The target was a MazF family toxin, part of a toxin-antitoxin system from Companilactobacillus.

Target sequence: MNRKTTKSDDILVLYVSFVDSNGGKKRPVLVVETTDDAFTFFSLTTQYDKKSDKIKKQYYKIKKWKKAGLLKQTYVDIGKIREISFKSKIDFYKIGELTIDDITGLSEFIEKFYQ

Starting binder: MRREARAKPAYEKGDTLIVLLLLKIGDKVVRARGEYDFKTRIVRAYFPTRDGKRSLIKEISFYDLVNSDRYPGANERENAVLRRLAKALRLYFR

Modelled complex:
């Protein structure tokens, strides 16, 4: 997968763990923006119930996760954003994309942080 | 990171704070990008932020951005983006 096919609202699986993980793992992410050199993304997680109430407040609950290509209820962590260069050796592939309902819902969710 | 979780979604890259904006304007979701330069305190706002299509909304000082709610030469959509960027930056530095 390369930068020519990666776009906003794509859901990707990365093969390289994030800095705070021990060893390599598959991690789903939501693409926010692409540039010529890189893409930025939110982390996705299914581990909602074990989080503190404070952390839960930054988790957007995806409404149409099946249609987006996800295997179970998944949340967007808007507080955990990363950037990866297309020139990095990190492998990734697309599994789906957010539906329009969730693109709208996410933007409304983010809006509440500024009110 | 100067203040975790204060201005989401935002991140630092070198001497630049990048703020990613998703706004509902009417029935559409509008995407925009703000860049704040820590050295010069200049802010740049853009529509949209993909391959070769990024369009500058405005270049403005941080001071002028956060002390205004209407921006010369900006249409309503651009003003909405600039107001949101101003709020995000104020929260980041709070």
């Amino acid at each position: 997968m390369n930068r020519k096919t990666t776009k906003s609202d794509d859901i990707l699986v990365l093969y390289v763990s994030f800095v705070d993980s021990n060893g390599g793992k598959k991690r789903p992410v939501l693409v926010v923006e692409t540039t010529d050199d890189a893409f930025t993304f939110f982390s996705l997680t299914t581990q909602y119930d074990k989080k503190s109430d404070k952390i839960k407040k930054q988790y957007y609950k995806i409404k149409k996760w099946k249609k987006a290509g996800l295997l179970k209820q998944t949340y967007v962590d808007i507080g955990k954003i990363r950037e990866i260069s297309f020139k990095s050796k990190i492998d990734f592939y697309k599994i789906g994309e957010l539906t329009i309902d969730d693109i709208t819902g996410l933007s409304e969710f983010i809006e509440k942080f500024y009110q | 990171m100067r203040r975790e979780a204060r201005a989401k979604p935002a991140y630092e890259k070198g001497d630049t704070l990048i703020v990613l904006l998703l706004l509902k304007i009417g029935d559409k979701v509008v995407r925009a990008r703000g860049e704040y330069d820590f050295k010069t305190r200049i802010v740049r706002a853009y529509f949209p932020t993909r391959d070769g299509k990024r369009s500058l909304i405005k270049e403005i000082s941080f001071y002028d951005l956060v002390n205004s709610d209407r921006y010369p030469g900006a249409n309503e959509r651009e003003n909405a983006v600039l107001r949101r960027l101003a709020k995000a930056l104020r929260l980041y530095f709070r």

All structures and binding outcomes below are computed predictions, and none was checked by experiment.

## Round 1: R50K

The loop mutation R50K left the modelled interaction essentially unchanged. Neither arginine nor lysine made lasting contact with the target from this position, and the swap preserved the positive charge. The starting binder remained the baseline.

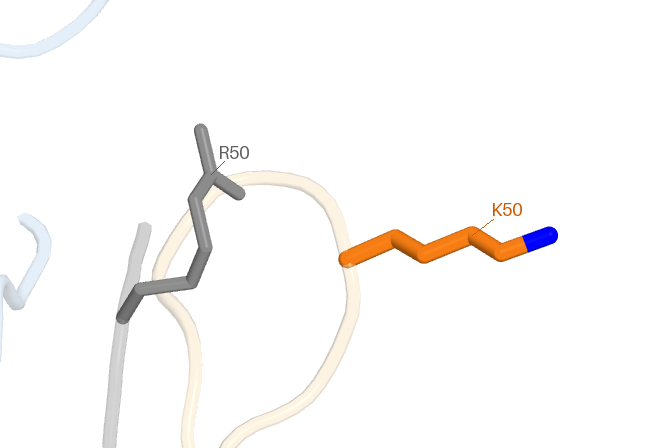
R50K with the old binder overlaid on the new pose, the old side chain gray and the new one orange; target residues, blue in close-ups, are too distant to appear here. The close-ups each come from a single predicted structure, whose polar contacts are dashed; the text counts only contacts that most of the models share.

## Round 2: P9G

P9G, in the loop before the binder's first strand, was favored by the calculation. Proline had rested against target F42 and I110, whereas glycine only grazed F42, I78 and I81. Elsewhere, binder K8 gained contact with target F113, binder L20 with target E33, and binder L22 with target L106. Removing the rigid ring may have let these side chains settle more closely. P9G entered the baseline.

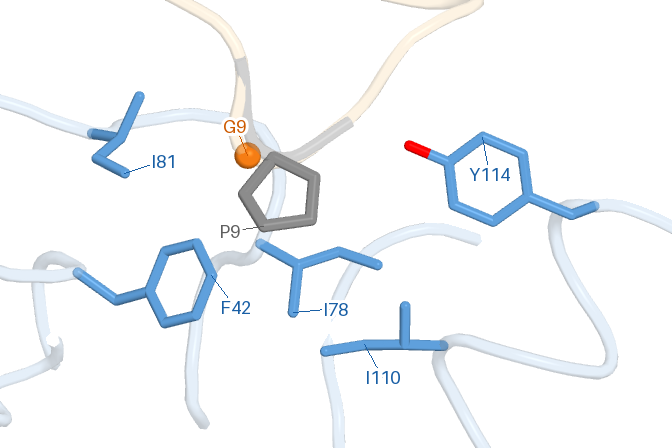
P9G with target F42, I78, I81, I110 and Y114.

## Round 3: A5P and L22N

With A5P in the N-terminal loop and L22N in strand 2, the modelled interaction became far weaker. The variant could not be placed reliably on the target. Binder A5 had lacked a stable contact, but L22 had lain against target L106, S107 and I110. A polar amide would plausibly suit that largely hydrophobic patch poorly, although the proline could also have contributed. Both mutations were dropped.

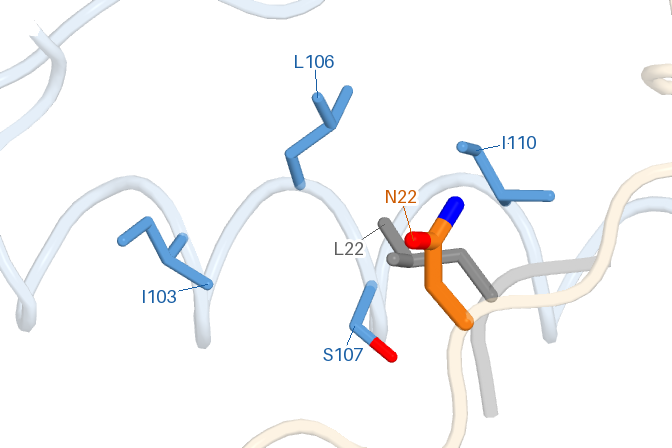
L22N with target I103, L106, S107 and I110.

## Round 4: L91Q

The calculation disfavored L91Q, in helix 2. Leucine had leaned on the ring of target Y114, while glutamine only brushed F113 and Y114. Binder K87 lost its hydrogen bond to the Y114 backbone, and binder L22 came away from target L106 and I110. A new backbone hydrogen bond between binder K24 and target S107 apparently did not make up for the looser packing. The baseline was unchanged.

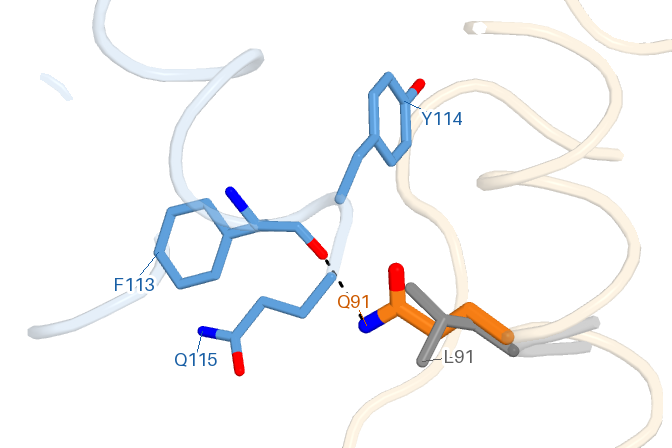
L91Q with target F113, Y114 and Q115.

## Round 5: Y11H and L20I

Y11H in strand 1 and L20I in strand 2 were together strongly disfavored by the calculation, and no trustworthy complex emerged. Both original side chains had touched target T40 and I81, with binder Y11 also hydrogen-bonding to E83 and binder L20 reaching V32 and E33. A smaller ring and a shifted branch point may have disturbed this shared surface, but their effects could not be separated. Neither was kept.

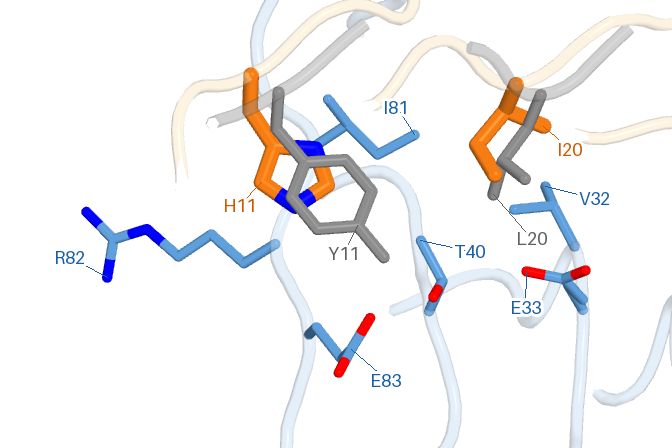
Y11H and L20I with target V32, E33, T40, I81 and E83.

## Round 6: K24M

K24M, in strand 2, made no appreciable difference to the modelled interaction. Lysine had lain along target T104 and formed a salt bridge with E108. Methionine kept the T104 contact and touched target S107 in place of E108. The salt bridge therefore seemed replaceable by packing from a long, neutral side chain. The baseline retained K24.

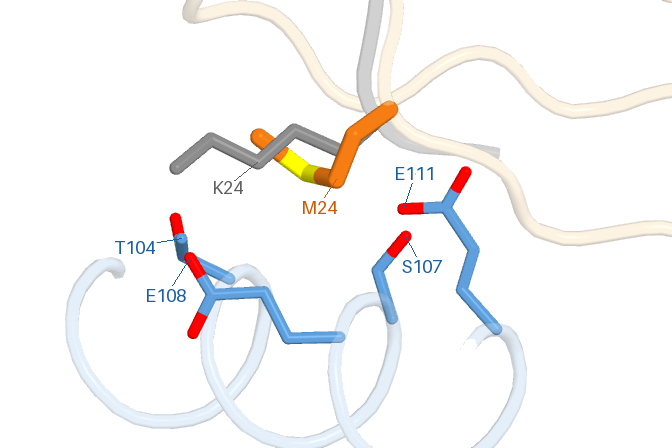
K24M with target T104, S107, E108 and E111.

## Round 7: K8Y and K87G

The modelled interaction weakened sharply when K8Y, in the N-terminal loop, was combined with K87G, in helix 2. No dependable pose was found. Binder K8 had touched target I78 and F113 and hydrogen-bonded with Q58 and Y114, and binder K87 had also held Y114. Tyrosine might have crowded the site, or glycine might have loosened the helix and its hold on Y114. The pair was discarded.

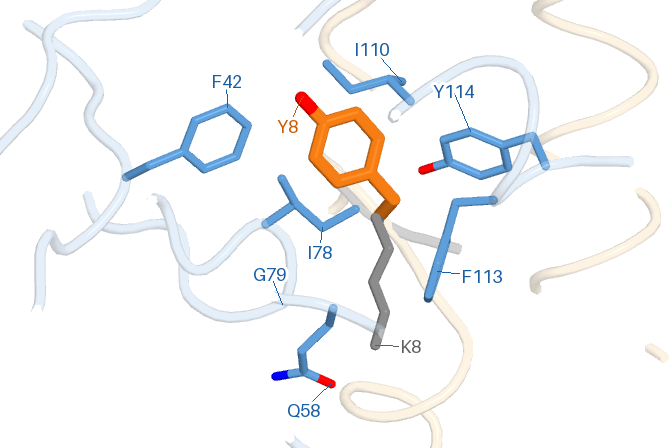
K8Y with target Q58, I78, I110, F113 and Y114.

## Round 8: E4A

E4A, near the binder's N-terminus, weakened the modelled interaction. Neither residue had a persistent target contact, and the changes elsewhere were gains: binder R33 packed against target E33, and binder R54 formed a salt bridge with it. The contacts did not explain the result. E4 stayed in the baseline.

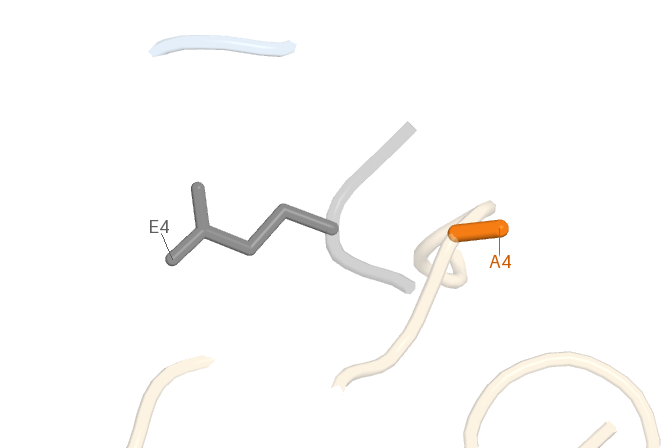
E4A with the old binder overlaid on the new pose and no target residue near enough to draw.

## Round 9: K8I and R84V

The calculation strongly disfavored the loop mutation K8I paired with R84V in helix 2. The binder's placement became uncertain. Binder R84 had formed a salt bridge with target E111 and lain against Y114, and valine offered neither the charge nor the reach. The β-branched isoleucine may also have fitted poorly beside target I78 and F113. Either mutation could have been responsible, and neither was carried forward.

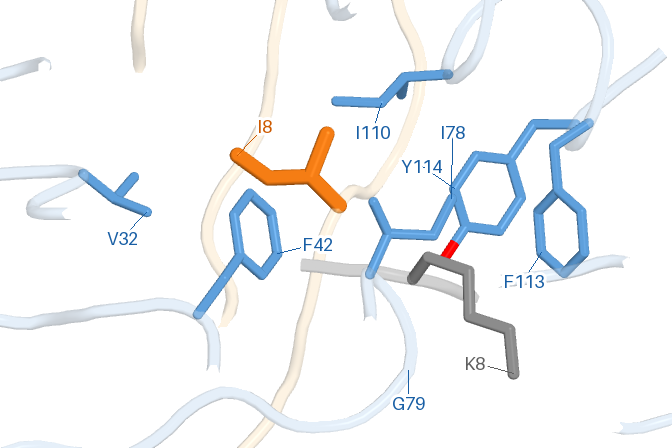
K8I with target F42, I78, I110, F113 and Y114.

## Round 10: Y11F and L23V

Y11F in strand 1, together with L23V in strand 2, made the modelled interaction much weaker and left no reliable pose. Phenylalanine kept the ring that had covered target T40 and I81 but lacked a hydroxyl to bond with E83. Binder L23 had only skimmed target S107. The missing hydroxyl was a plausible cause, though an effect of valine on the strand could not be excluded. The baseline stood.

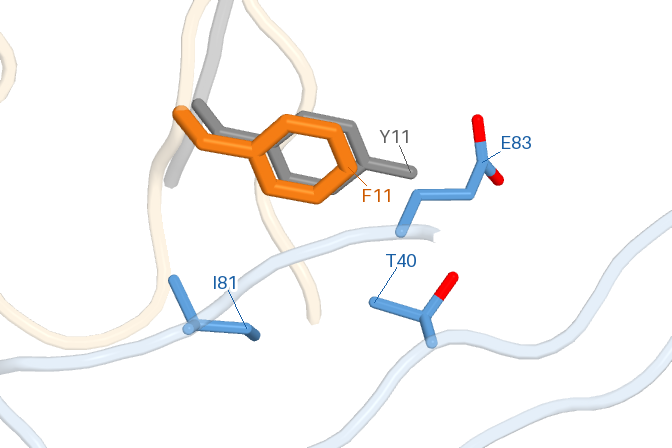
Y11F with target T40, I81 and E83.

## Round 11: L22F

The calculation was indifferent to L22F, in strand 2. The ring kept leucine's contacts with target S107 and I110 and exchanged L106 for V32 and F42. Binder K24, V29 and R54 gained contacts with target E111, T104 and E33, respectively, while binder R31 left target S8. The patch appeared to accept a larger hydrophobic residue without any net benefit, and L22 was retained.

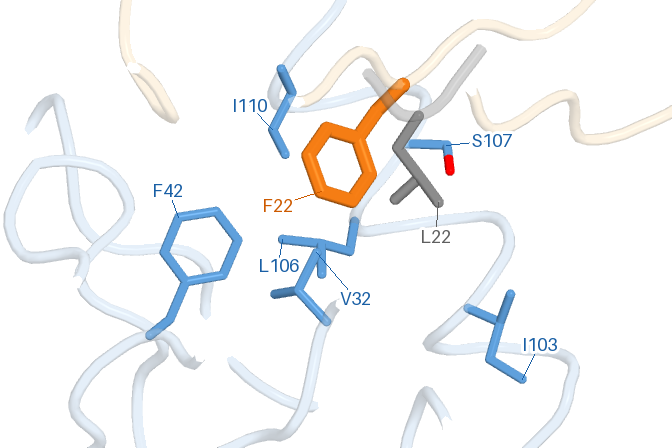
L22F with target V32, F42, L106, S107 and I110.

## Round 12: V43I

With V43I, in strand 4, the modelled interaction got stronger. Neither side chain held a contact with the target, but binder R31 gained a hydrogen bond to the backbone of target V32. The effect was presumably indirect, with the extra carbon perhaps adjusting how the binder's own sheet packed. V43I joined P9G in the baseline.

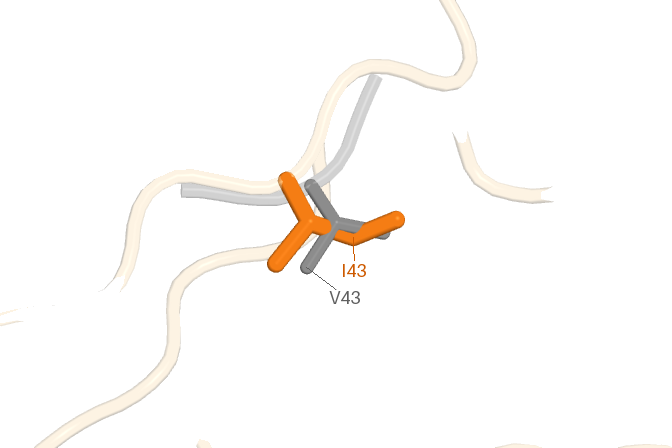
V43I, with no target residue near enough to draw.

## Round 13: K8T and K13E

K8T in the loop and K13E in strand 1 were heavily disfavored by the calculation as a pair, yielding no convincing complex. Binder K13 had formed a salt bridge with target E83, so a glutamate there would be expected to turn attraction into repulsion. Threonine may also have been too short to reach target I78 and F113 as binder K8 had. Neither cause was isolated, and both mutations were set aside.

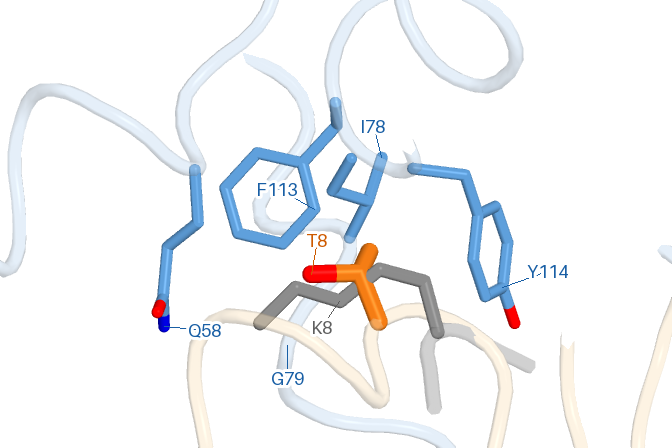
K8T with target Q58, I78, G79, F113 and Y114.

## Round 14: A5L and G52L

Combining A5L in the N-terminal loop with G52L in strand 5 greatly weakened the modelled interaction. Binder A5 had grazed target G79, whereas L5 found no stable partner. Binder L52 settled against target T34 and T35, where glycine had only brushed T34. Binder K24 gained backbone hydrogen bonds with target S107 and E111, but binder R31 lost its bond to target V32. These mixed changes did not account for so large a decline. The pair was rejected.

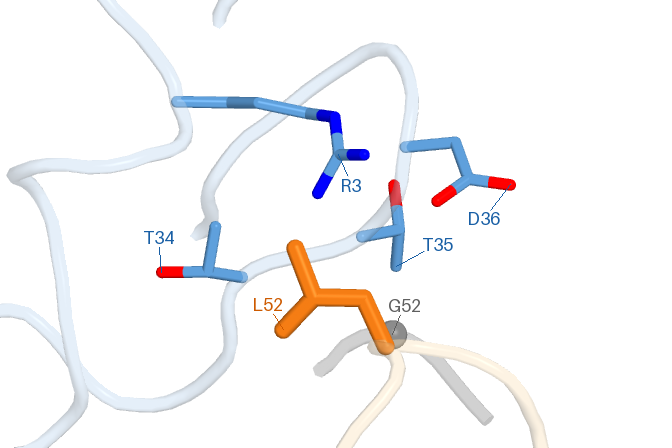
G52L with target R3, T34, T35 and D36.

## Round 15: L20Y and L22E

The strand 2 mutations L20Y and L22E made the modelled interaction far weaker, and the binding mode could not be resolved. Binder L20 had covered target V32, E33 and T40, and binder L22 had covered L106, S107 and I110. Burying a carboxylate among hydrophobic side chains is usually costly, and tyrosine may have been too bulky at position 20, so either could have mattered. The baseline kept both leucines.

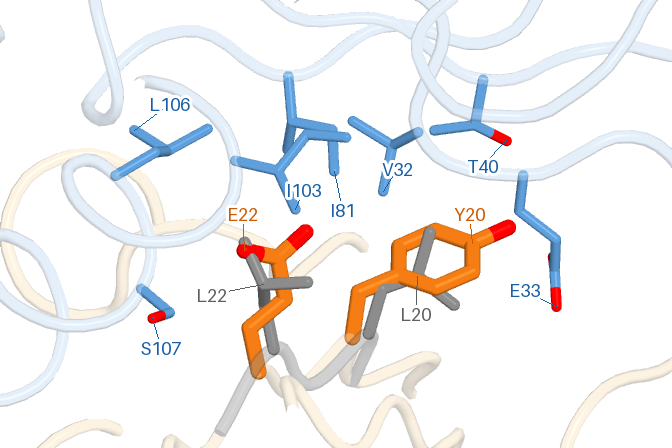
L20Y and L22E overlaid on the earlier design's pose, with target V32, E33, T40, I81, I103, L106 and S107.

## Round 16: K8L and L91Q

K8L in the loop and L91Q in helix 2 were together favored by the calculation. Binder L8 kept the contacts with target I78 and F113 and the backbone hydrogen bond with Y114, and it also reached I110. Binder Q91 rested on target Y114 as leucine had. Binder R2 now lay against target I55 and formed a salt bridge with D77, and binder A5 gained a backbone hydrogen bond with target Q58. The bond from binder R31 to target V32 was lost.

Because L91Q alone had been disfavored on an earlier baseline, K8L was the likelier source of the gain, perhaps because leucine suited the hydrophobic cluster around it. It was not tested alone, however. Both mutations entered the baseline.

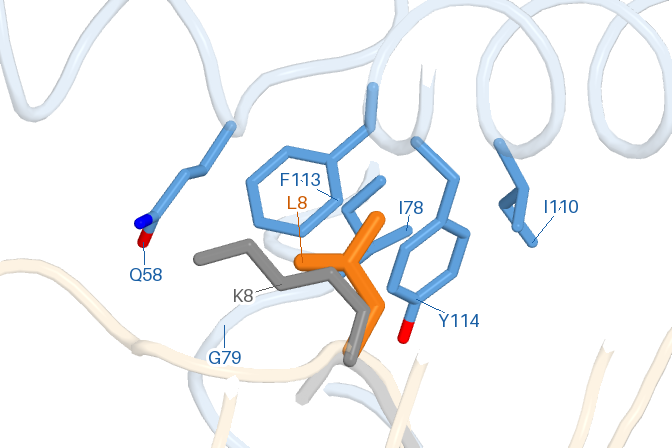
K8L with target Q58, I78, G79, I110, F113 and Y114.

## Round 17: E4Q

The loop mutation E4Q was disfavored by the calculation. Glutamate had made glancing contact with target K54, I55 and Q58, while glutamine sat more firmly against Q58. Like E4A, this mutation removed a negative charge, which may have provided a longer-range attraction to target lysines or steadied the binder's own basic N-terminus. E4 was kept.

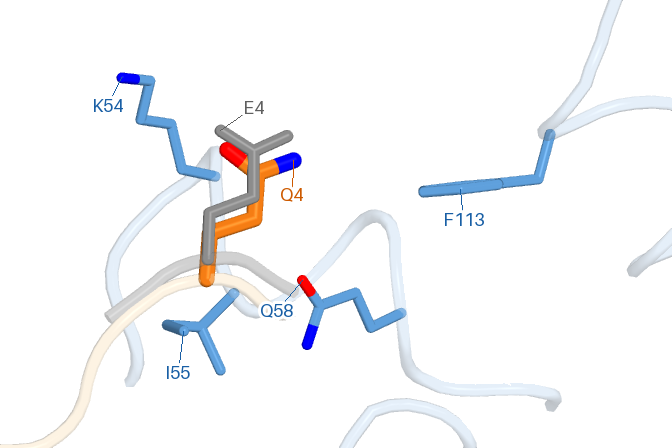
E4Q with target K54, I55, Q58 and F113.

## Round 18: K58M

K58M, in binder strand 5, left the modelled interaction much weaker, with no credible pose. The lysine had made no sustained contact with the target, so the contacts offered no explanation. A role in the binder's fold or charge balance was possible. The mutation was dropped.

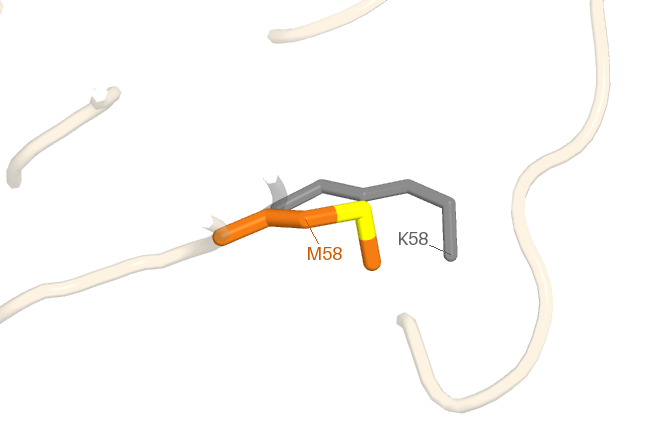
K58M, with no target residue near enough to draw.

## Round 19: Y11E

The calculation strongly disfavored Y11E, in strand 1, and could not position the variant reliably. Binder Y11 had lain across target T40, I81 and E83, hydrogen-bonding to T40 and E83. Glutamate removed the ring and its hydroxyl and probably repelled E83. This single mutation supported the importance of tyrosine suggested by rounds 5 and 10. Y11 stayed in the baseline.

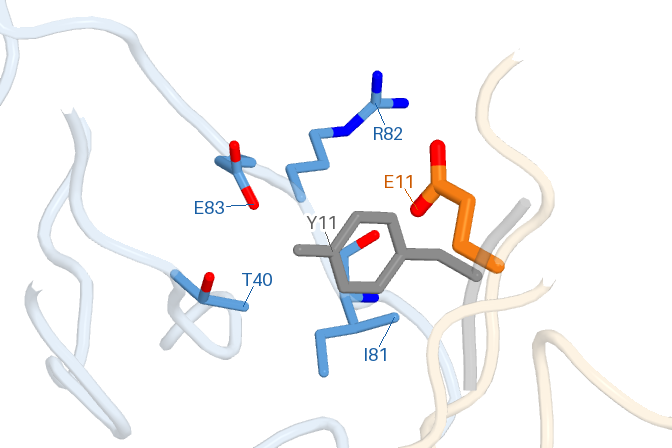
Y11E with target T40, I81, R82 and E83.

## Final design

The best design carried K8L, P9G, V43I and L91Q. Its modelled interaction was far stronger than that of the starting binder, and its interface was predicted with confidence.

Final sequence: MRREARALGAYEKGDTLIVLLLLKIGDKVVRARGEYDFKTRIIRAYFPTRDGKRSLIKEISFYDLVNSDRYPGANERENAVLRRLAKALRQYFR

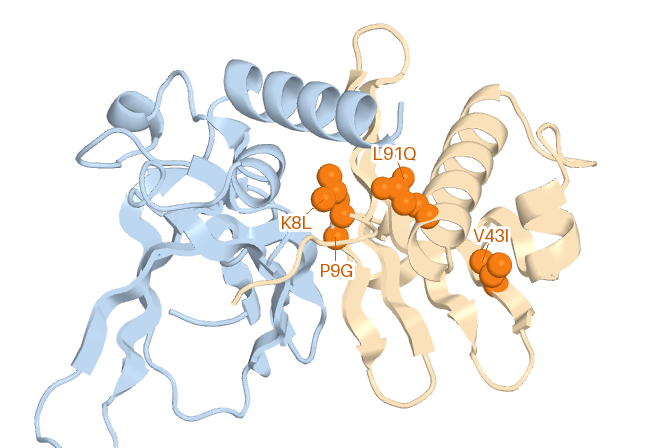
The whole final complex, with the target pale blue, the binder pale orange and the side chains that differ from the start as orange spheres.

## What the predictions favored

The predictions favored hydrophobic side chains over the target surface formed by V32, I78, I81, L106, I110 and F113. Binder L8, L20 and L22 covered it, with V29 against nearby target I103. Phenylalanine was tolerated at binder position 22, and glycine was preferred to proline at position 9. Position 11 did best with tyrosine, which supplied both a ring for packing and a hydroxyl for target T40 and E83. Binder R84, K87, A88 and Q91 gathered around target Y114, though glutamine was favored only alongside L8.

Around this core, the favored design met the target's acidic residues with basic ones. Binder R2, K13, R31, R33 and R84 paired with target D77, E83, D9, E33 and E111, respectively. The bridge from binder K24 to target E108 appeared dispensable. Away from close contact, the calculation preferred isoleucine at binder position 43, glutamate at 4 and lysine at 58.

The clearest predicted liabilities were glutamate at binder position 11 and the neutral replacements of E4 and K58. Paired mutations gave less certain warnings against polar or acidic residues at 22, histidine or phenylalanine at 11, an acid at 13, tyrosine or β-branched residues at 8 and 20, short side chains at 84 and 87, and replacement of the small A5 and G52.